The target was a helix-turn-helix transcriptional regulator from Bacteroidota, possibly a single domain of a larger protein. Its binding site combined helical surface with neighbouring loops, and offered a mixture of hydrophobic, polar and charged side chains.

Target sequence: MKTHFNVHFLEDSTETLRAIAHPIRIAIIDLLSNNGQMTVTDIYQHLQIEQAIASHHLRILKNKDVVVVERDGKNSLYSLTRPEFHEIIKTLIKVL

Starting nanobody sequence: QVQLQESGGGLVQPGGSLRLSCAASGSLSGFYIMGWYRQTPGNQRELVATIDSDGSIYYADSLKGRFTISRENAENTVYLQMNSLKPEDTAIYYCKYLRFLFKGKNPAYWGQGTQVTVSS

Backbone model:
């Protein structure tokens, strides 16, 4: 059986999967799916990690358009760009 | 329970180097973060660098590439290589271990600290 995917899709999908492939980043995707929008403070307090570590992982997700940030007054609110990123994680639960 | 033992501190001249070690004993399982913090009298502990069990590394911006964190897989030991040391780096350096749990409180453990003194 041969793949029908073009090279651009194979490269982009791999880069996106690499951005997701970390325990903290998977936890962030789950939190955002369950809560909608969250500030950096909400995220690092919930995960019980340093703010700088949470911000580092959020930047990785943002750079591959897994999350988006909006300014709301003094706060930056993060959310998933697509609910399908959480569906990928849930599908892994079924097969693992 | 995890126990941490720091070593490698001491007195060094400005521009010199030191290598700190943090050996963890006990059961290390699952996802965890180990890191180095430093503290001067009268101040809060400051994050220096972390490395997690997945291999991700974070450095505080104030280090400007002078410090390198690493891990020896076989020995449960984390190292902090400190180069181009300045008097401002004088502090007690602590190792921290954080077990990341899916739910509940993340257990955290601290070492006793090792003194680094940079002066002529």
């Amino acid at each position: 059986m041969k793949t029908h995917f073009n090279v651009h899709f194979l490269e982009d999908s791999t880069e996106t999967l690499r951005a997701i492939a970390h325990p903290i980043r998977i936890a962030i995707i789950d939190l955002l799916s369950n809560n909608g929008q969250m500030t950096v403070t909400d995220i690092y307090q919930h995960l019980q990690i340093e703010q700088a570590i949470a911000s580092h992982h959020l930047r990785i997700l943002k750079n591959k358009d897994v999350v988006v940030v909006e300014r709301d007054g003094k706060n930056s609110l993060y959310s998933l760009t697509r609910p399908e990123f959480h569906e990928i994680i849930k599908t892994l639960i079924k097969v693992l | 329970q995890v126990q941490l033992q720091e070593s490698g501190g001491g007195l060094v001249q400005p521009g010199g180097s030191l290598r700190l070690s943090c050996a963890a004993s006990g059961s290390l399982s699952g996802f965890y973060i180990m890191g180095w913090y430093r503290q001067t009298p009268g101040n809060q502990r400051e994050l220096v660098a972390t490395i997690d069990s997945d291999g991700s590394i974070y450095y505080a911006d104030s280090l400007k590439g002078r410090f390198t964190i690493s891990r020896e897989n076989a020995e449960n030991t984390v190292y902090l290589q400190m180069n181009s040391l300045k008097p401002e780096d004088t502090a007690i350096y602590y190792c921290k271990y954080l077990r990341f749990l899916f739910k509940g409180k993340n257990p955290a453990y601290w070492g006793q600290g090792t003194q680094v003194t940079v002066s002529s």

Residues are numbered sequentially along each chain, without an antibody numbering scheme. All structures here were predicted, and the binding outcomes were computed from their interfaces rather than measured.

One part of the site ran from the target's loop residue H22 into a helix carrying P23, I24, R25 and A27. The other comprised L47, the Q48–E50 loop and a helix carrying A52, I53, H56, H57 and I60. The starting nanobody met the first part with CDR1 and CDR2, while CDR3 lay along the loop, framework Y37 hydrogen-bonded to target E50, and CDR2 also reached the helix beyond. Each round tested a replacement in the parent sequence, meaning the best design up to that point.

In round 1, L98P in CDR3 gave a large predicted loss. The leucine had only grazed target Q48 and I49, yet the proline variant could not be placed reliably on the target. Proline restricts the backbone and lacks an amide hydrogen, so it may have disturbed the base of CDR3.

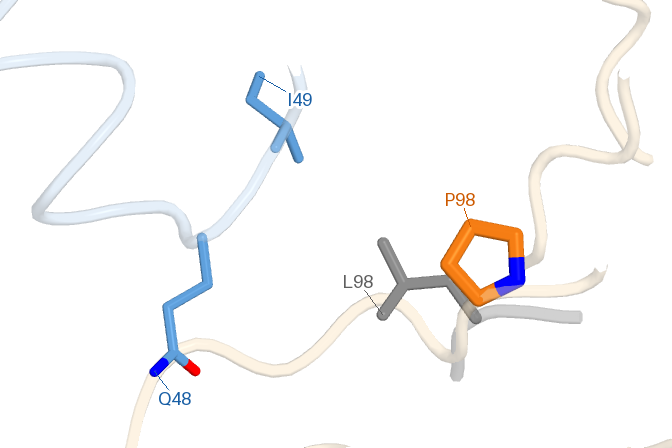
L98P beside target Q48 and I49, with the old side chain in gray, the new one in orange and target residues in blue. In every panel, a dashed line is a polar contact in that particular model; only those that persist from model to model count as bonds in the text.

Round 2 tested S56D in CDR2, and the predicted effect was strongly positive. The serine had hydrogen-bonded to target H22. The aspartate instead formed a salt bridge with target R25 and lay against target H56, hydrogen-bonding to it, while binder Y58 gained contact with target I53. A carboxylate appeared well suited to this patch of arginine and histidines. S56D entered the parent sequence.

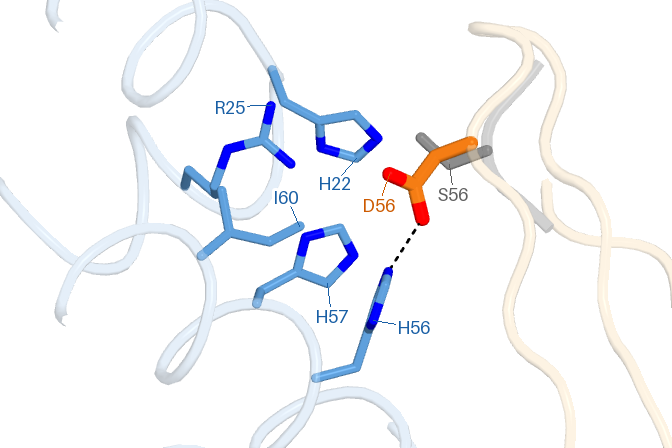
S56D among target H22, R25, H56, H57 and I60.

D54V, also in CDR2, brought a predicted gain in round 3. The aspartate had rested against target H22, whereas the valine only brushed H22 and P23, so the contacts did not explain the improvement. Removing a negative charge between binder D52 and D56 may have eased repulsion within the loop. D54V was carried forward.

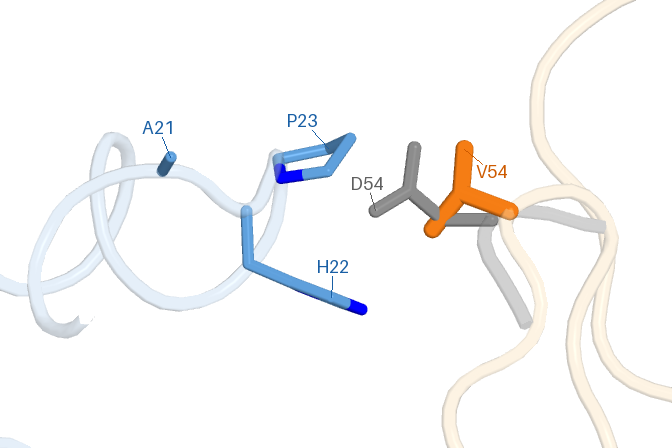
D54V near target A21, H22 and P23.

Round 4 tried L98N, with essentially no predicted change. The leucine's faint contact with target Q48 and I49 gave way to an asparagine with no consistent partner. That contact evidently contributed little in this setting, and the parent sequence kept its leucine.

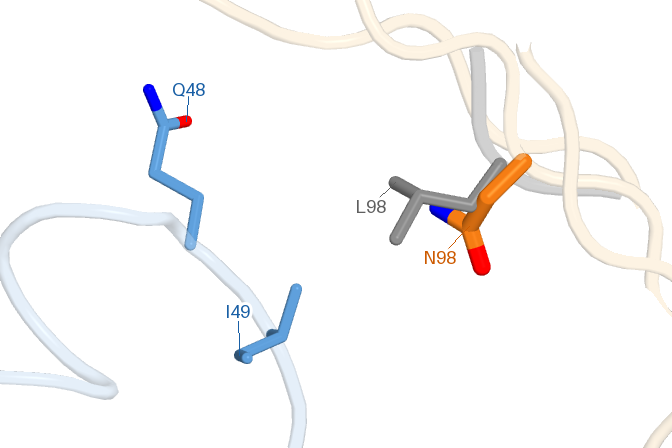
L98N with target Q48 and I49.

The predicted effect of L98I in round 5 was likewise neutral, and it was not adopted. Isoleucine just reached target Q48 and no longer met I49. Since both polar and branched side chains were tolerated, the earlier proline result more likely reflected backbone geometry than a need for leucine.

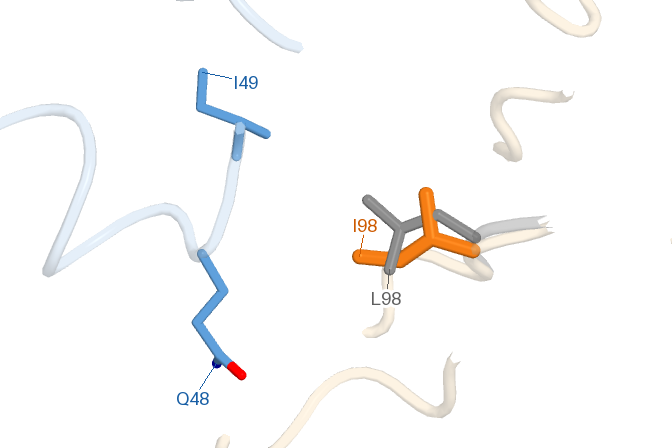
L98I alongside target Q48 and I49.

Round 6 introduced Y58D in CDR2 and produced a large predicted loss. The tyrosine had covered target A52, I53 and H56, and with aspartate the model found no dependable binding arrangement. A short, charged side chain was probably a poor substitute for a broad ring on this partly hydrophobic helix face.

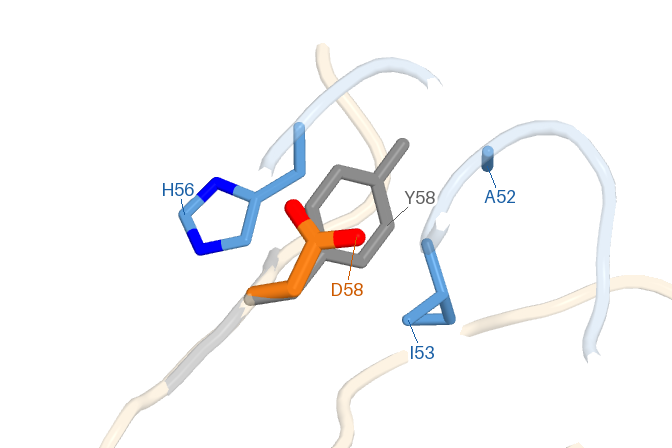
Y58D laid onto the earlier design's pose, beside target A52, I53 and H56.

For Y58N in round 7, the predicted effect was strongly negative. Of the tyrosine's partners, asparagine kept only target H56. Binder L47 lost contact with target E50 and I53, and binder T50 also left I53. New contacts from binder I33 to target I53 and from binder N106 to the target Q48 backbone did not compensate. Because a neutral amide also fared poorly, the missing ring seemed a better explanation than charge alone.

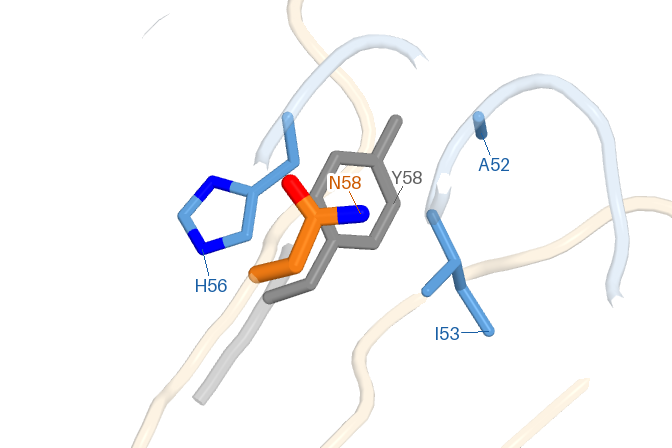
Y58N facing target A52, I53 and H56.

N106P in CDR3 led to a predicted loss in round 8. The asparagine had hydrogen-bonded to the backbone of target L47 and, through its own backbone, to target Q48. Proline still leaned on Q48 but could donate neither bond, and the backbone hydrogen bond from binder G104 to Q48 vanished too. This stretch of CDR3 apparently relied on polar pairing with the target loop.

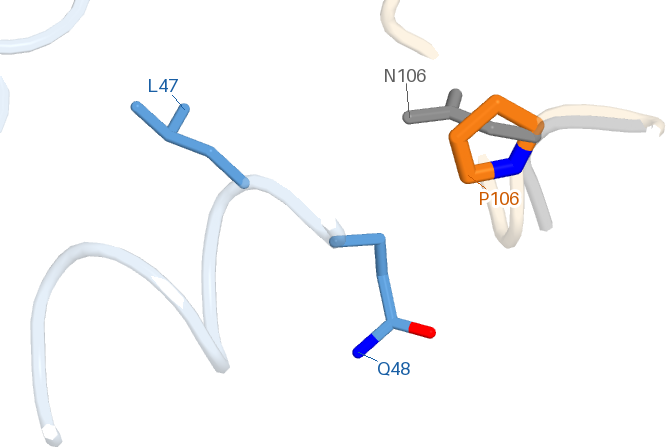
N106P next to target L47 and Q48.

In round 9, D52A in CDR2 caused a large predicted loss. The aspartate had hydrogen-bonded to target H22, which an alanine side chain cannot do, and the variant's position on the target became uncertain. That bond may have helped to locate the whole of CDR2.

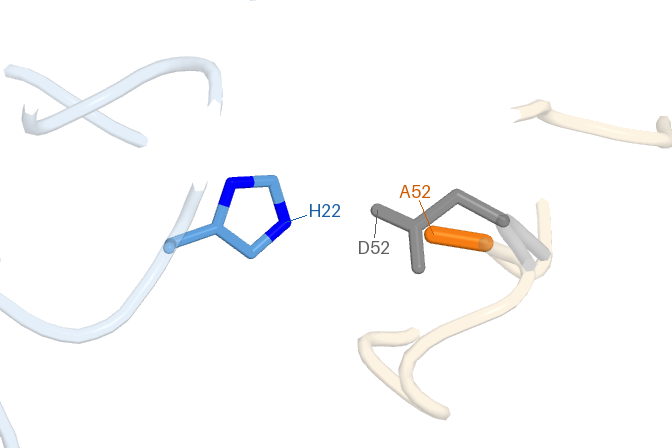
D52A with target H22.

Round 10, F102Q in CDR3, left predicted binding about where it was. The phenylalanine had skimmed target P23 and A27, and the glutamine made no lasting contact. The ring seemed to add little in this parent sequence, though it stayed in place.

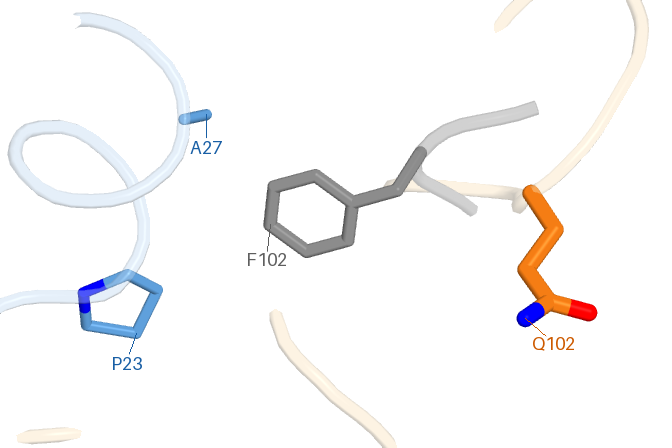
F102Q near target P23 and A27.

The predicted effect of T50I, a CDR2 replacement in round 11, was negative. Both threonine and isoleucine sat against target I53, but with isoleucine present, binder L47 and Y58 lost their contact with I53, and binder L47 also left target E50. The bulkier side chain probably held its neighbours away from the helix, despite being a hydrophobic match for its own partner.

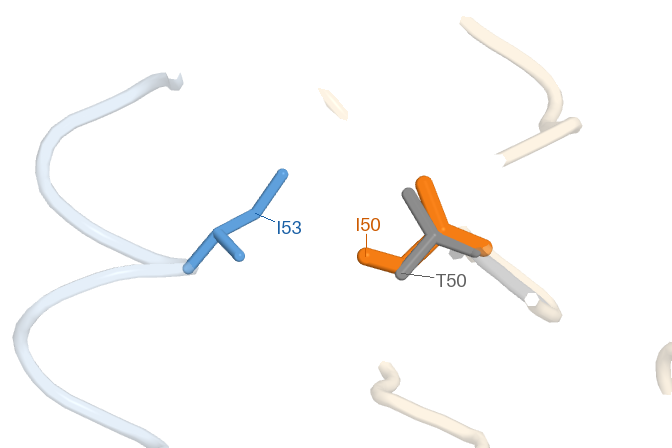
T50I beside target I53.

Round 12 made the CDR1 replacement F31S, for a large predicted loss. The phenylalanine had spread across target H22, P23 and I24, while serine made only glancing contact with P23. Binder L47 also came away from target E50 and I53. Binder V54 settled against target H22 and P23, and binder N106 added a hydrogen bond to the target Q48 backbone, but these apparently could not replace the aromatic cover.

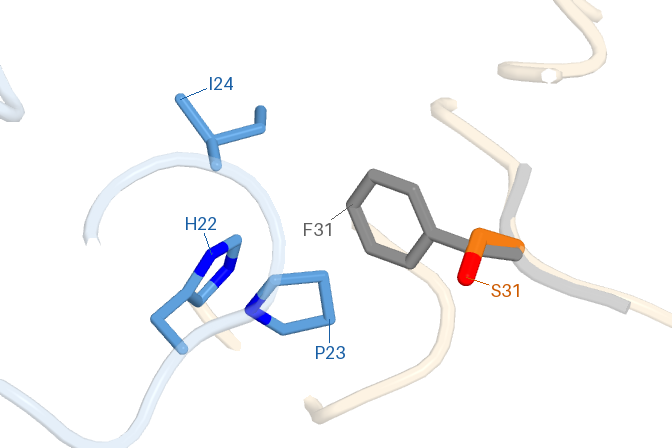
F31S at target H22, P23 and I24.

With T50S in round 13, the predicted effect was neutral, and threonine was retained. Serine had a lighter touch on target I53 than threonine, and binder Y58 lost contact with that residue as binder I33 gained it. Together with T50I, this suggested that a small hydroxyl-bearing side chain fitted here better than a larger hydrophobic one.

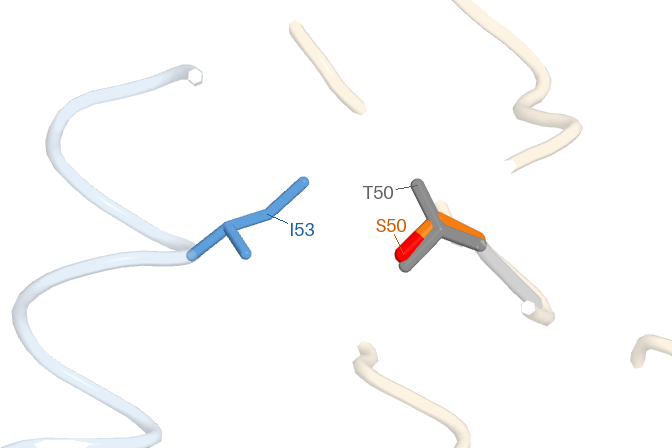
T50S with target I53.

A large predicted loss followed I33V in CDR1 in round 14. The isoleucine had made only marginal contact with target I24 and I53, and valine made none that persisted. Binder L47 again lost target E50 and I53. The direct contacts hardly explained so large an effect, although the extra carbon may have supported the surrounding interface.

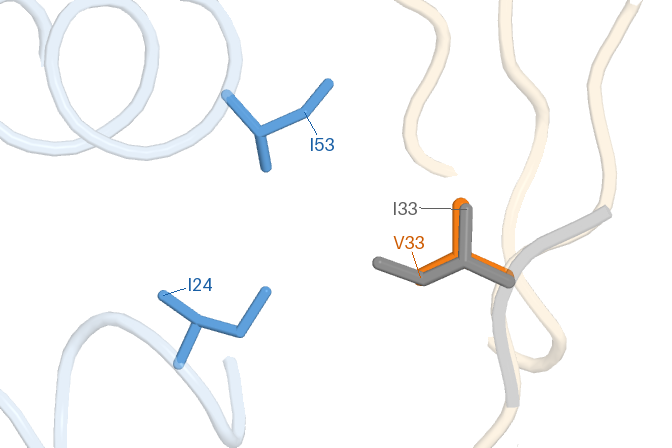
I33V shown with target I24 and I53.

Round 15 tested F100V in CDR3 and yielded a predicted gain. The phenylalanine had contacted target I24 and I49, and valine kept only I49. However, binder L98 now pressed against I49 as well, and binder F102 engaged target I24 and L47. The smaller residue seemingly let its neighbours settle closer, outweighing the loss of binder L47's contact with target I53 and of a salt bridge between binder K96 and target E50. F100V joined the parent sequence.

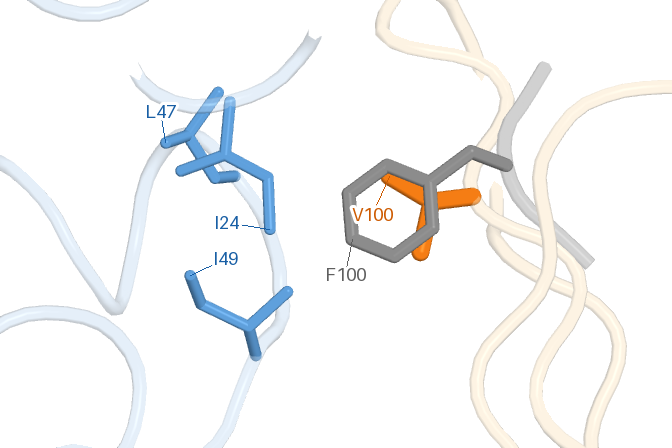
F100V among target I24, L47 and I49.

K105I in CDR3 made no appreciable predicted difference in round 16. Lysine and isoleucine both just brushed target Q48, suggesting that neither charge nor hydrophobicity mattered much there. The parent sequence was left unchanged.

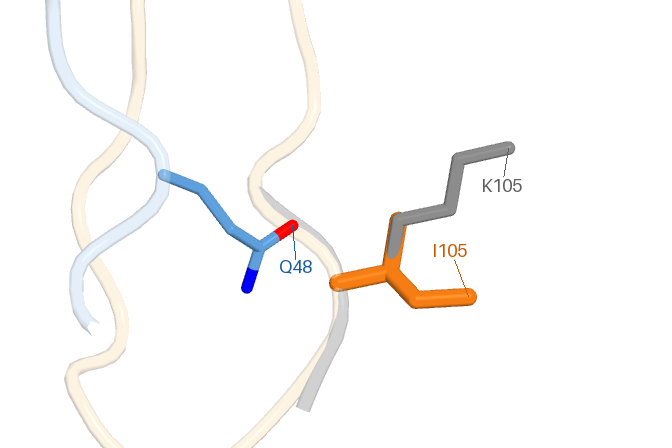
K105I close to target Q48.

In round 17, the predicted effect of D52Y in CDR2 was strongly negative. Tyrosine gave up the aspartate's hydrogen bond to target H22, lying against H22 and I24 and hydrogen-bonding to target H57 instead. Binder D56 gained a hydrogen bond to H22 but lost its salt bridge with target R25. Binder L47 and T50 lost target E50 and I53 respectively, although binder K96 regained its bridge to E50. As with alanine, removing the aspartate seemed to unsettle CDR2, and the new contacts did not make up for it.

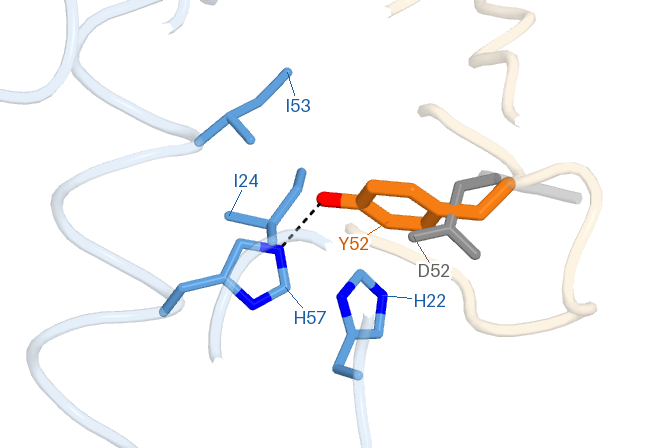
D52Y surrounded by target H22, I24, I53 and H57.

The best design overall was S56D/D54V/F100V, which showed a large predicted gain over the start and a confidently modelled interface.

Final nanobody sequence: QVQLQESGGGLVQPGGSLRLSCAASGSLSGFYIMGWYRQTPGNQRELVATIDSVGDIYYADSLKGRFTISRENAENTVYLQMNSLKPEDTAIYYCKYLRVLFKGKNPAYWGQGTQVTVSS

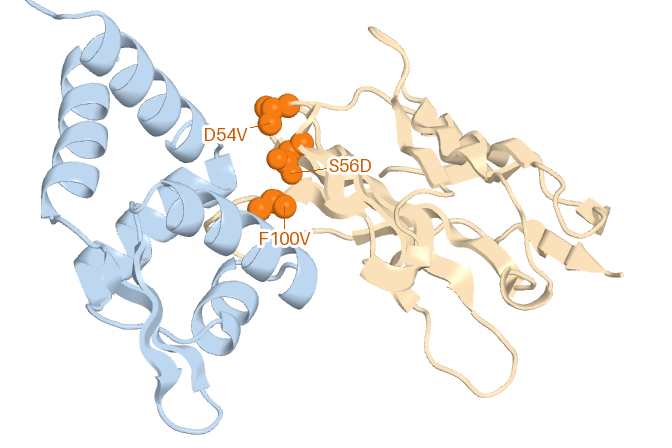
The whole final complex, with the target in pale blue, the binder in pale orange and the side chains that differ from the start as orange spheres.

Taken together, the predictions favored aromatic cover on both parts of the site, with binder F31 over target H22, P23 and I24, and binder Y58 over target A52, I53 and H56. They also favored precisely placed carboxylates, with binder D52 at target H22 and binder D56 at target R25 and H56, but preferred valine to aspartate at position 54. Near target I53, the binder did best with isoleucine at position 33 and threonine or serine at position 50.

Along the target loop, the predictions favored keeping the hydrogen bonds from binder G104 and N106, with a compact valine at position 100 beside target I49. Binder L98 and F102 tolerated some replacements before F100V, but both made firmer contact afterwards and were not retested. Binder Y37 kept its hydrogen bond to target E50 in the final design and was never varied. The changes to avoid, on these predictions, were proline at binder positions 98 and 106, smaller side chains at 31, 33 and 58, added bulk at 50, and loss of the aspartate at 52.